Target, a putative nucleic acid-binding PIN domain protein from Archaeoglobaceae: MSRVLIDSSLLIEYFKGNPKAVEIFENLKTSPVALLINPIVFSEVSYLFLRYSTKKSRFDFTPEVVKSSKIETLFVLLNSFGILDLTKEIVILAENIMVKYGLLPNDALILATCKFYGIKYLISLDGDFKEPCVKEGIELIESAEKLKLIE

Starting nanobody: EVQLLESGGGLVQAGDSLRLSCAASGRTSSILIMGWFRQAPGKEREFVAAIFLLGGYAYYADSVKGRFTISRDNAKNTVYLQMNSLKPEDTAIYYCAARDVSQAGRIYRREGYNYWGQGTQVTVSS

Backbone model:
Amino acid sequence: MSRVLIDSSLLIEYFKGNPKAVEIFENLKTSPVALLINPIVFSEVSYLFLRYSTKKSRFDFTPEVVKSSKIETLFVLLNSFGILDLTKEIVILAENIMVKYGLLPNDALILATCKFYGIKYLISLDGDFKEPCVKEGIELIESAEKLKLIE
Amino acid sequence: EVQLLESGGGLVQAGDSLRLSCAASGRTSSILIMGWFRQAPGKEREFVAAIFLLGGYAYYADSVKGRFTISRDNAKNTVYLQMNSLKPEDTAIYYCAARDVSQAGRIYRREGYNYWGQGTQVTVSS
């Protein structure tokens, strides 16, 4: 069974109902693939969900705001994914990725997770992954049509 | 457990407007999508409209685009279907449907929804 890493950009756009994200994710859920995230994706998508569900910025996130955010909706979905651990090796890989491509730290940690675990497929709507994925031998899936590439 | 309660159905004349409501109760924290299906006499239940509760993005069947508008009030766990320019062909029982975030399937298909209301009758006379 092929393993795919899911980026936070796909997940948040799915929750928003973006047609592109919905098409990708609905096809993924009916495919014989293992859906994976890491703690960086959890952190990013949780933050974005809080922003969208409460319409507030991070400066306004009180415990009461977080509790009222319906964040449990997100967790129901995330609990269906495998969660890959971050390791010291992933951090070192991410440092090199940042130097080589200029990716921001969270993106570098996501790509480094793919490299460390030997995951060949990253599903993301973030165009910043295009060149780094090509250079690192990781297939960036940004459309439902490209899901055919998963072996 | 989620319960869905429709209201607002009735008898109207062609060209009139009608607004349906669907209130969700119970374990609503996991509901991602709410929407409407309808079933005319002798026909299969068909998709009408759906809305993603977080972002408010809405999906419509081609037959109702431009005439019907789905909206949500997240504070009340309620969705609305505003039906304008009603036609006799819109006569059906209208069912509220909801999909929790773990459900798979297509948004346009009834199999993509795991909670259903009892239905409300809409009758449009010529």
């Amino acid at each position: 069974m092929s393993r795919v890493l899911i980026d936070s950009s796909l997940l948040i756009e799915y929750f928003k109902g973006n047609p592109k994200a919905v098409e990708i994710f609905e096809n993924l859920k009916t495919s014989p693939v293992a859906l994976l995230i890491n703690p960086i994706v959890f952190s990013e998508v949780s933050y974005l969900f809080l922003r969208y569900s409460t319409k507030k910025s991070r400066f306004d996130f009180t415990p009461e705001v977080v509790k009222s955010s319906k964040i449990e909706t997100l967790f129901v979905l995330l609990n269906s994914f495998g969660i890959l651990d971050l390791t010291k090796e992933i951090v070192i890989l991410a440092e090199n990725i940042m130097v080589k491509y200029g990716l921001l730290p969270n993106d570098a940690l996501i790509l480094a997770t793919c490299k460390f675990y030997g995951i060949k497929y990253l599903i993301s709507l973030d165009g910043d992954f295009k060149e780094p994925c090509v250079k690192e031998g990781i297939e960036l899936i940004e459309s439902a049509e490209k899901l055919k590439l998963i072996e | 457990e989620v319960q869905l309660l429709e209201s607002g159905g009735g008898l109207v004349q062609a060209g009139d407007s009608l607004r349906l409501s669907c209130a969700a109760s119970g374990r609503t924290s996991s509901i991602l999508i709410m929407g409407w299906f309808r079933q005319a006499p002798g026909k299969e239940r068909e998709f009408v409209a759906a809305i993603f509760l977080l972002g408010g993005y809405a999906y419509y069947a081609d037959s109702v685009k431009g005439r019907f508008t789905i909206s949500r009030d997240n504070a009340k766990n309620t969705v609305y279907l505003q039906m304008n320019s009603l036609k006799p062909e819109d006569t059906a029982i209208y069912y509220c449907a909801a999909r929790d975030v773990s459900q798979a399937g297509r948004i346009y298909r009834r199999e993509g929804y795991n909670y259903w209301g009892q239905g409300t009758q809409v009758t449009v006379s010529s």

The site was mostly helical, with a nonpolar patch (target Tyr14, Phe15, Phe49, Tyr52, Val76 and Leu77), a loop at Gly17 and charged residues including Lys16, Glu26 and Lys29. All three nanobody CDRs touched it. Numbering is sequential along each chain. Every structure and binding effect here came from a prediction model, not a laboratory test. Each mutant was compared with the working design, the best so far.

With F52N+V101L, predicted recognition of the target deteriorated sharply. Binder Phe52 in CDR2 had rested against target Lys16, Gly17 and Val22, and Val101 in CDR3 against target Phe15, Thr73 and Val76. The mutant had no reliable pose. Losing the aromatic face or crowding the valine's niche could each have been responsible.

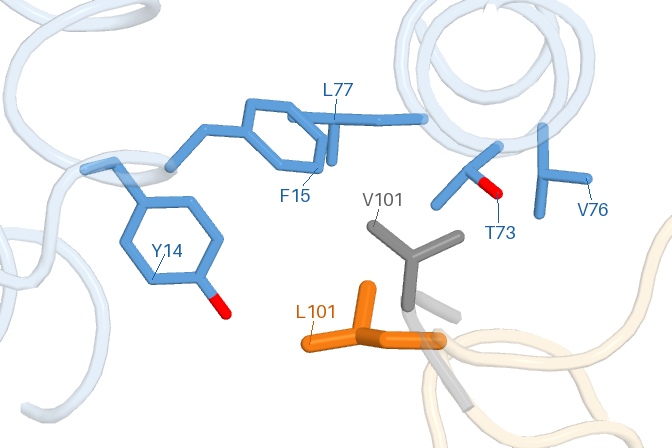
V101L near target Phe15, Thr73 and Val76, with the old side chain gray, the new one orange and target residues blue, as in all close-ups. Only one of the repeated predictions is pictured each time, with dashes for its possible hydrogen bonds; the text goes by what most predictions agree on, which may be fewer bonds.

The effect of L32N+R106K on predicted binding was positive. In CDR1, Asn32 still touched target Phe15 but lacked the leucine's contact with Tyr14. In CDR3, Lys106 gave up the arginine's hydrogen bond to target Asn27, and binder Ser102 lost its backbone bond to target Lys29. These losses did not explain the gain, but the mutant became the working design.

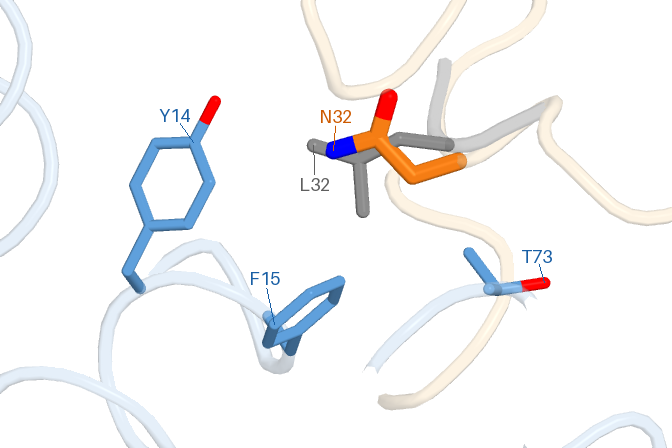
L32N beside target Tyr14, Phe15 and Thr73.

Edited by S29Y+G55I, the binder was predicted to bind more strongly. Tyr29 in CDR1 preserved the serine's backbone hydrogen bonds to target Thr73 and added packing against Glu72 and Val76. In CDR2, Gly55 had only grazed the target, whereas Ile55 lay against its Lys16 and Tyr52. Binder Ile107 also gained a backbone bond to target Glu26. Both larger side chains plausibly covered unused surface, and both were kept.

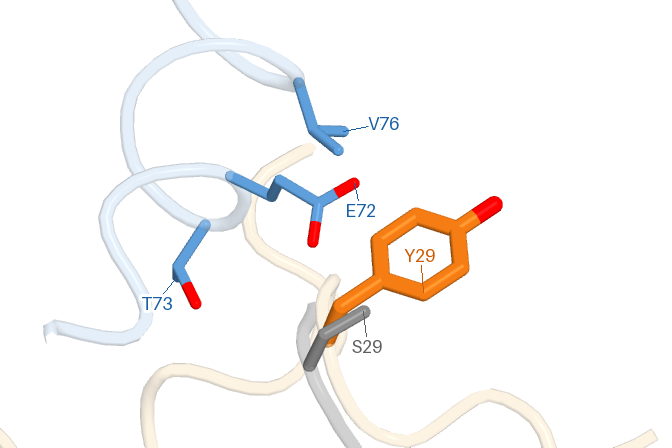
S29Y with target Glu72, Thr73 and Val76.

When F52Y+Y57S was made in CDR2, modelled recognition declined. Binder Tyr52 retained the phenylalanine's contacts with target Gly17 and Val22 and also touched Lys16. Ser57 exchanged the tyrosine's packing on target Gly17 and Pro19 for a hydrogen bond to the Lys16 backbone. That bond may not have repaid the lost packing, or the added hydroxyl at 52 may have fitted poorly.

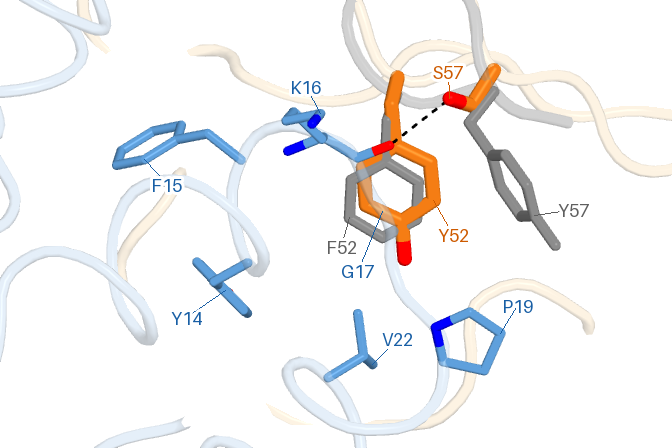
F52Y and Y57S near target Lys16, Gly17, Pro19 and Val22.

The computed effect of S102E+Q103P, both in CDR3, was strongly negative. Binder Ser102 had brushed target Lys29, to which Gln103 made a backbone hydrogen bond. No dependable pose emerged. Proline lacks an amide hydrogen and restricts the backbone, while glutamate may have brought charge too near target Val76 and Leu77.

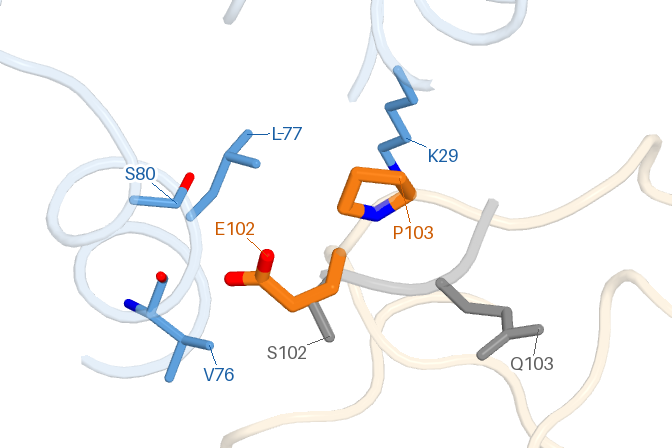
S102E and Q103P laid onto the earlier pose, near target Lys29, Val76, Leu77 and Ser80.

Carrying I55G+I107V, the binder was expected to bind less strongly. Returning to glycine removed the packing on target Lys16 and Tyr52. Val107 in CDR3 only skimmed target Val22 and lacked the isoleucine's backbone bond to Glu26. Binder Ser30 also lost contact with target Val76. New contacts elsewhere, including a hydrogen bond from binder Asn32 to target Tyr14, apparently did not compensate.

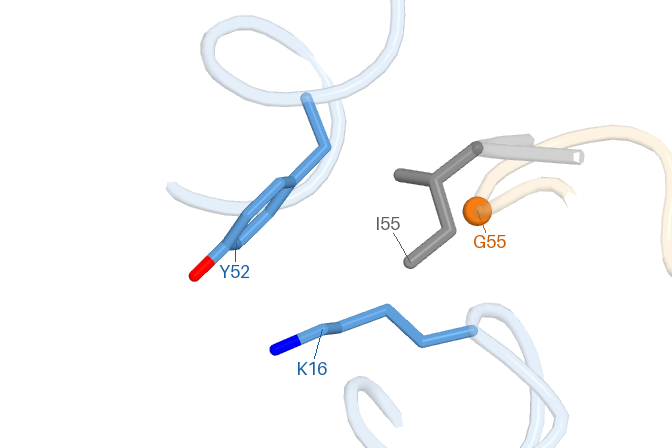
I55G beside target Lys16 and Tyr52.

With Q103P+I107V, predicted recognition fell steeply. The original residues had made backbone hydrogen bonds to target Lys29 and Glu26, respectively, and the mutant could not be placed confidently. Proline at 103 had now accompanied two such results, suggesting that it disturbed CDR3.

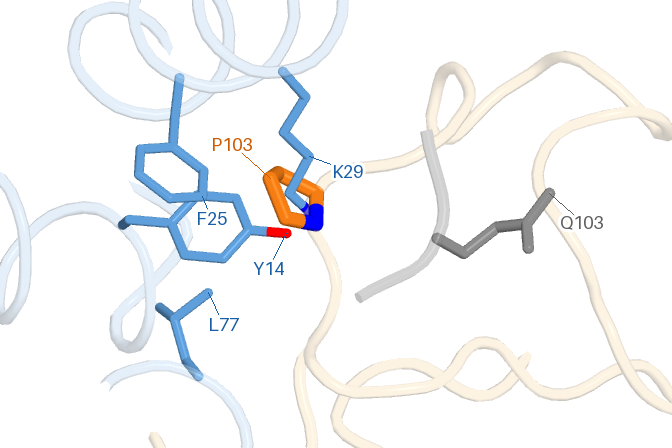
Q103P laid onto the earlier pose, near target Tyr14, Phe25, Lys29 and Leu77.

The effect of Y29W+G105D on modelled binding was severely negative. Binder Tyr29 had fitted against target Glu72 and Val76, while Gly105 in CDR3 lay just beside target Glu26. Without a trustworthy pose the cause stayed open: tryptophan may have been too bulky, or aspartate repelled by the glutamate.

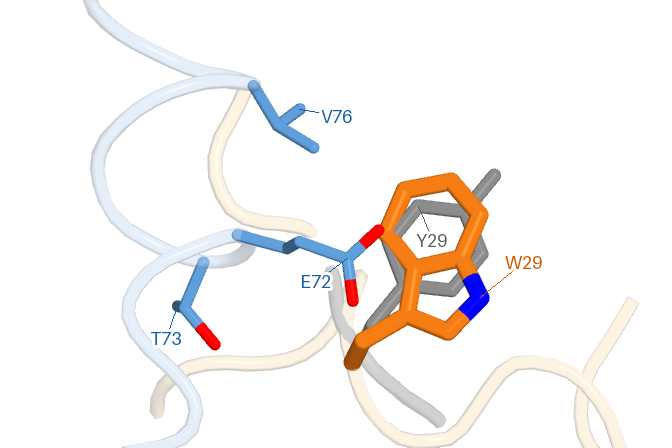
Y29W laid onto the earlier pose, with target Glu72, Thr73 and Val76.

Edited by N32L+L54P, the binder was predicted to bind far less strongly, and its placement became uncertain. Binder Asn32 had touched target Phe15, and Leu54 in CDR2 had nestled among target Phe15, Phe49, Tyr52 and Ser53. Since the starting nanobody accommodated Leu32, the likelier cause was proline, which reaches less far and can distort a loop.

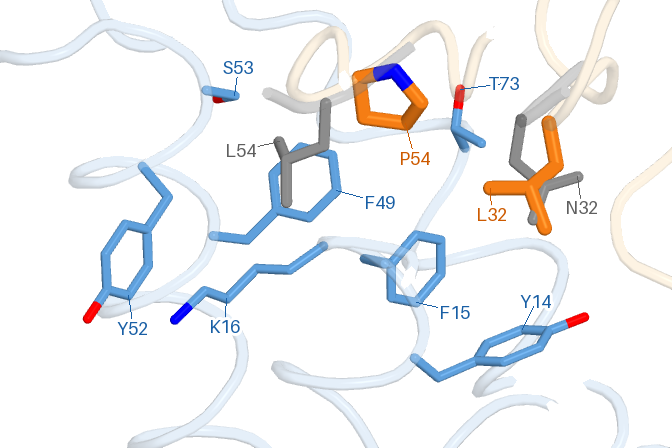
N32L and L54P among target Tyr14, Phe15, Phe49 and Tyr52.

When S30F+F52M was made, computed recognition worsened greatly, again without a credible pose. Binder Ser30 in CDR1 had touched target Val76, perhaps leaving no room for a ring. Flexible methionine may also have been a poor substitute for flat Phe52 against target Gly17 and Val22.

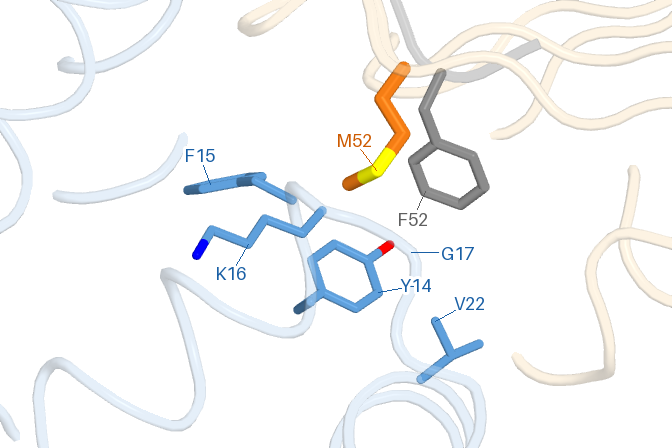
F52M near target Phe15, Lys16, Gly17 and Val22.

The predicted effect of Y57T+I107V was favorable, and both changes were carried forward. Thr57 lost the tyrosine's contact with target Pro19 but hydrogen-bonded to the Lys16 backbone, as serine had. Unlike serine, it also packed against Gly17, possibly thanks to its methyl group. Val107 lost the backbone bond to target Glu26, while binder Ala104 gained contact with target Lys29. Valine had also appeared in weaker mutants, so threonine was the likelier, though unproven, contributor.

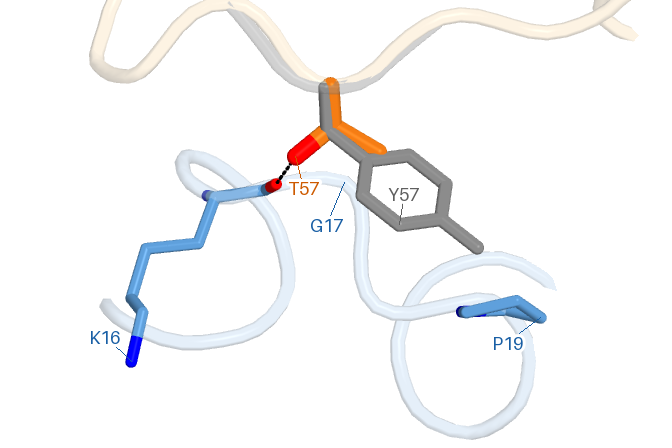
Y57T beside target Lys16, Gly17 and Pro19.

With Q103P+E111G in CDR3, the binder was expected to bind much more weakly. Pro103 touched target Phe25, but the backbone bonds from binder positions 101 and 103 to target Lys29 disappeared, as did the packing of Ala104 there. Val101 bonded to target Tyr14 instead. Position 111 made no lasting target contact with either residue, which pointed toward the proline.

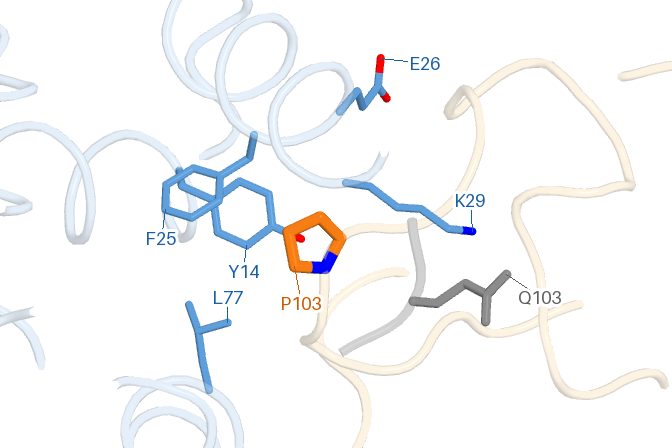
Q103P with the old binder laid onto the new pose, near target Phe25, Glu26 and Lys29.

After Q103P+R109S, modelled recognition deteriorated. Pro103 again met target Phe25, and the same backbone bonds to Lys29 were lost, although binder Lys106 gained contact with target Glu26. Position 109 in CDR3 had no persistent target contact before or after. Every mutant containing Pro103 had fared worse, suggesting that this backbone arrangement mattered.

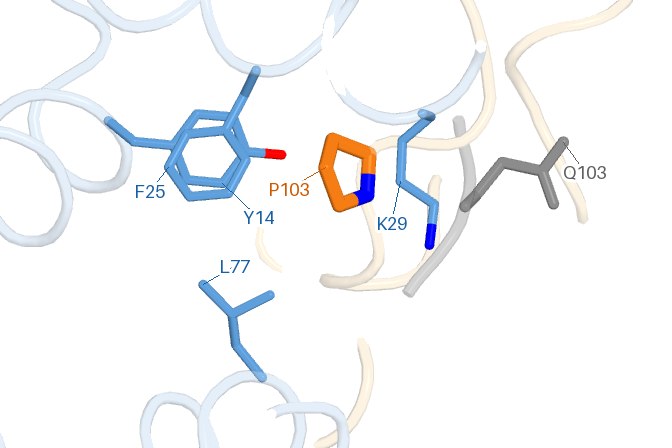
Q103P with the old binder laid onto the new pose, near target Tyr14, Phe25 and Lys29.

The effect of Y29S+L54F on predicted binding was markedly negative. Ser29 retained backbone bonding to target Thr73 but surrendered the packing on Glu72 and Val76. Phe54 kept the leucine's partners and reached target Ile12 and Lys16 too, while binder Asn32 shifted from target Phe15 to Tyr14. Either the lost tyrosine or crowding by the new ring could have outweighed the added contacts.

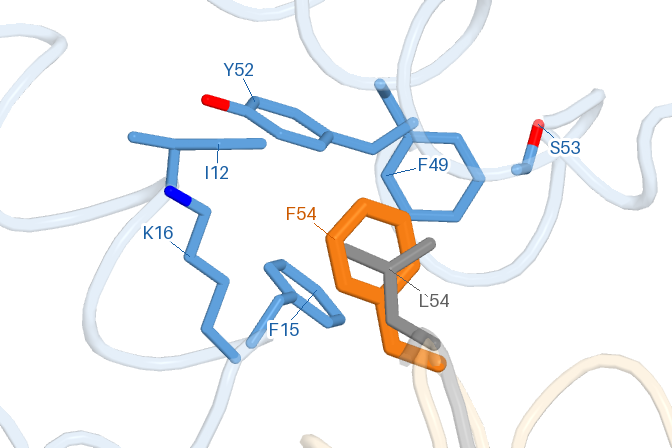
L54F among target Ile12, Phe15, Phe49 and Tyr52.

Edited by L54I+I55G, the binder was predicted to bind far less tightly. Ile54, branching closer to the backbone than leucine, kept target Phe15, Phe49 and Ser53 but missed Tyr52. Gly55 formed a backbone bond with target Phe15 but lost the packing on Lys16 and Tyr52. Neither position now covered the target's Tyr52, a plausible reason for the decline.

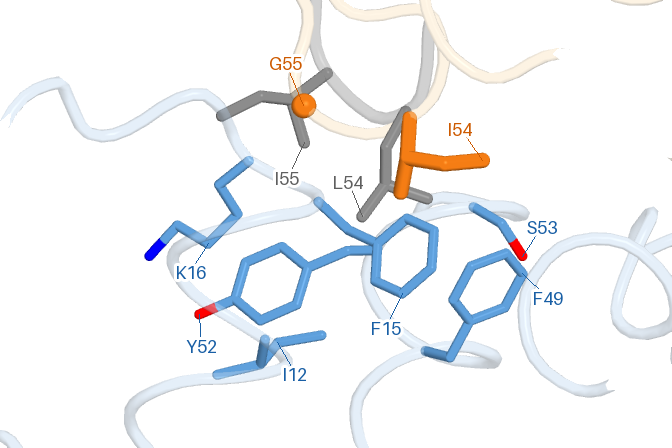
L54I and I55G near target Phe15, Lys16, Phe49 and Tyr52.

When S102L+Y108R was made in CDR3, predicted recognition improved. Where serine had merely brushed target Lys29, Leu102 packed against Val76 and Leu77, a natural nonpolar match. Position 108 had no stable target contact either way. Binder Lys106 gained contact with target Glu26 as Arg99 lost its salt bridge to it. Leucine offered the clearest explanation, though it was not tested alone, and both changes were kept.

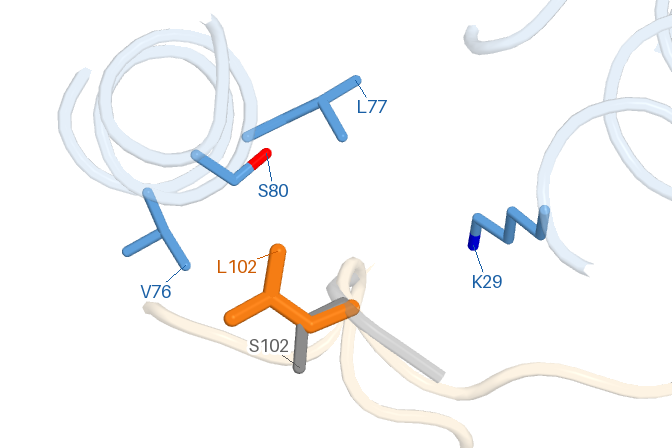
S102L with target Lys29, Val76, Leu77 and Ser80.

This mutant was the best overall, with a confidently modelled interface and far better predicted binding than the start. It carried S29Y+L32N+G55I+Y57T+S102L+R106K+I107V+Y108R.

Final nanobody: EVQLLESGGGLVQAGDSLRLSCAASGRTYSINIMGWFRQAPGKEREFVAAIFLLIGTAYYADSVKGRFTISRDNAKNTVYLQMNSLKPEDTAIYYCAARDVLQAGKVRRREGYNYWGQGTQVTVSS

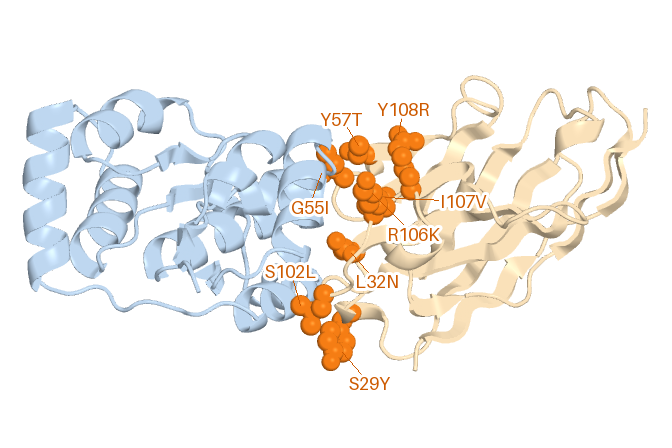
The final complex, with the target pale blue, the binder pale orange and side chains differing from the start as orange spheres.

Although changes always came in pairs, the predictions favored well-fitted packing: binder Tyr29 on target Glu72 and Val76, Phe52 on target Gly17 and Val22, Leu54 and Ile55 around target Tyr52, and aliphatic Val101 and Leu102 on target Val76 and Leu77. They also favored polar anchors, with binder Thr57 and Tyr59 bonding to the target backbone at Lys16 and Gly17, and the CDR3 backbone bonding to target Lys29 and Glu26. They disfavored mutants with proline at binder positions 54 or 103, glycine restored at 55, or any tested replacement of Tyr29, Phe52 or Leu54. More tentatively, they argued against a ring at 30 and acidic side chains at 102 and 105.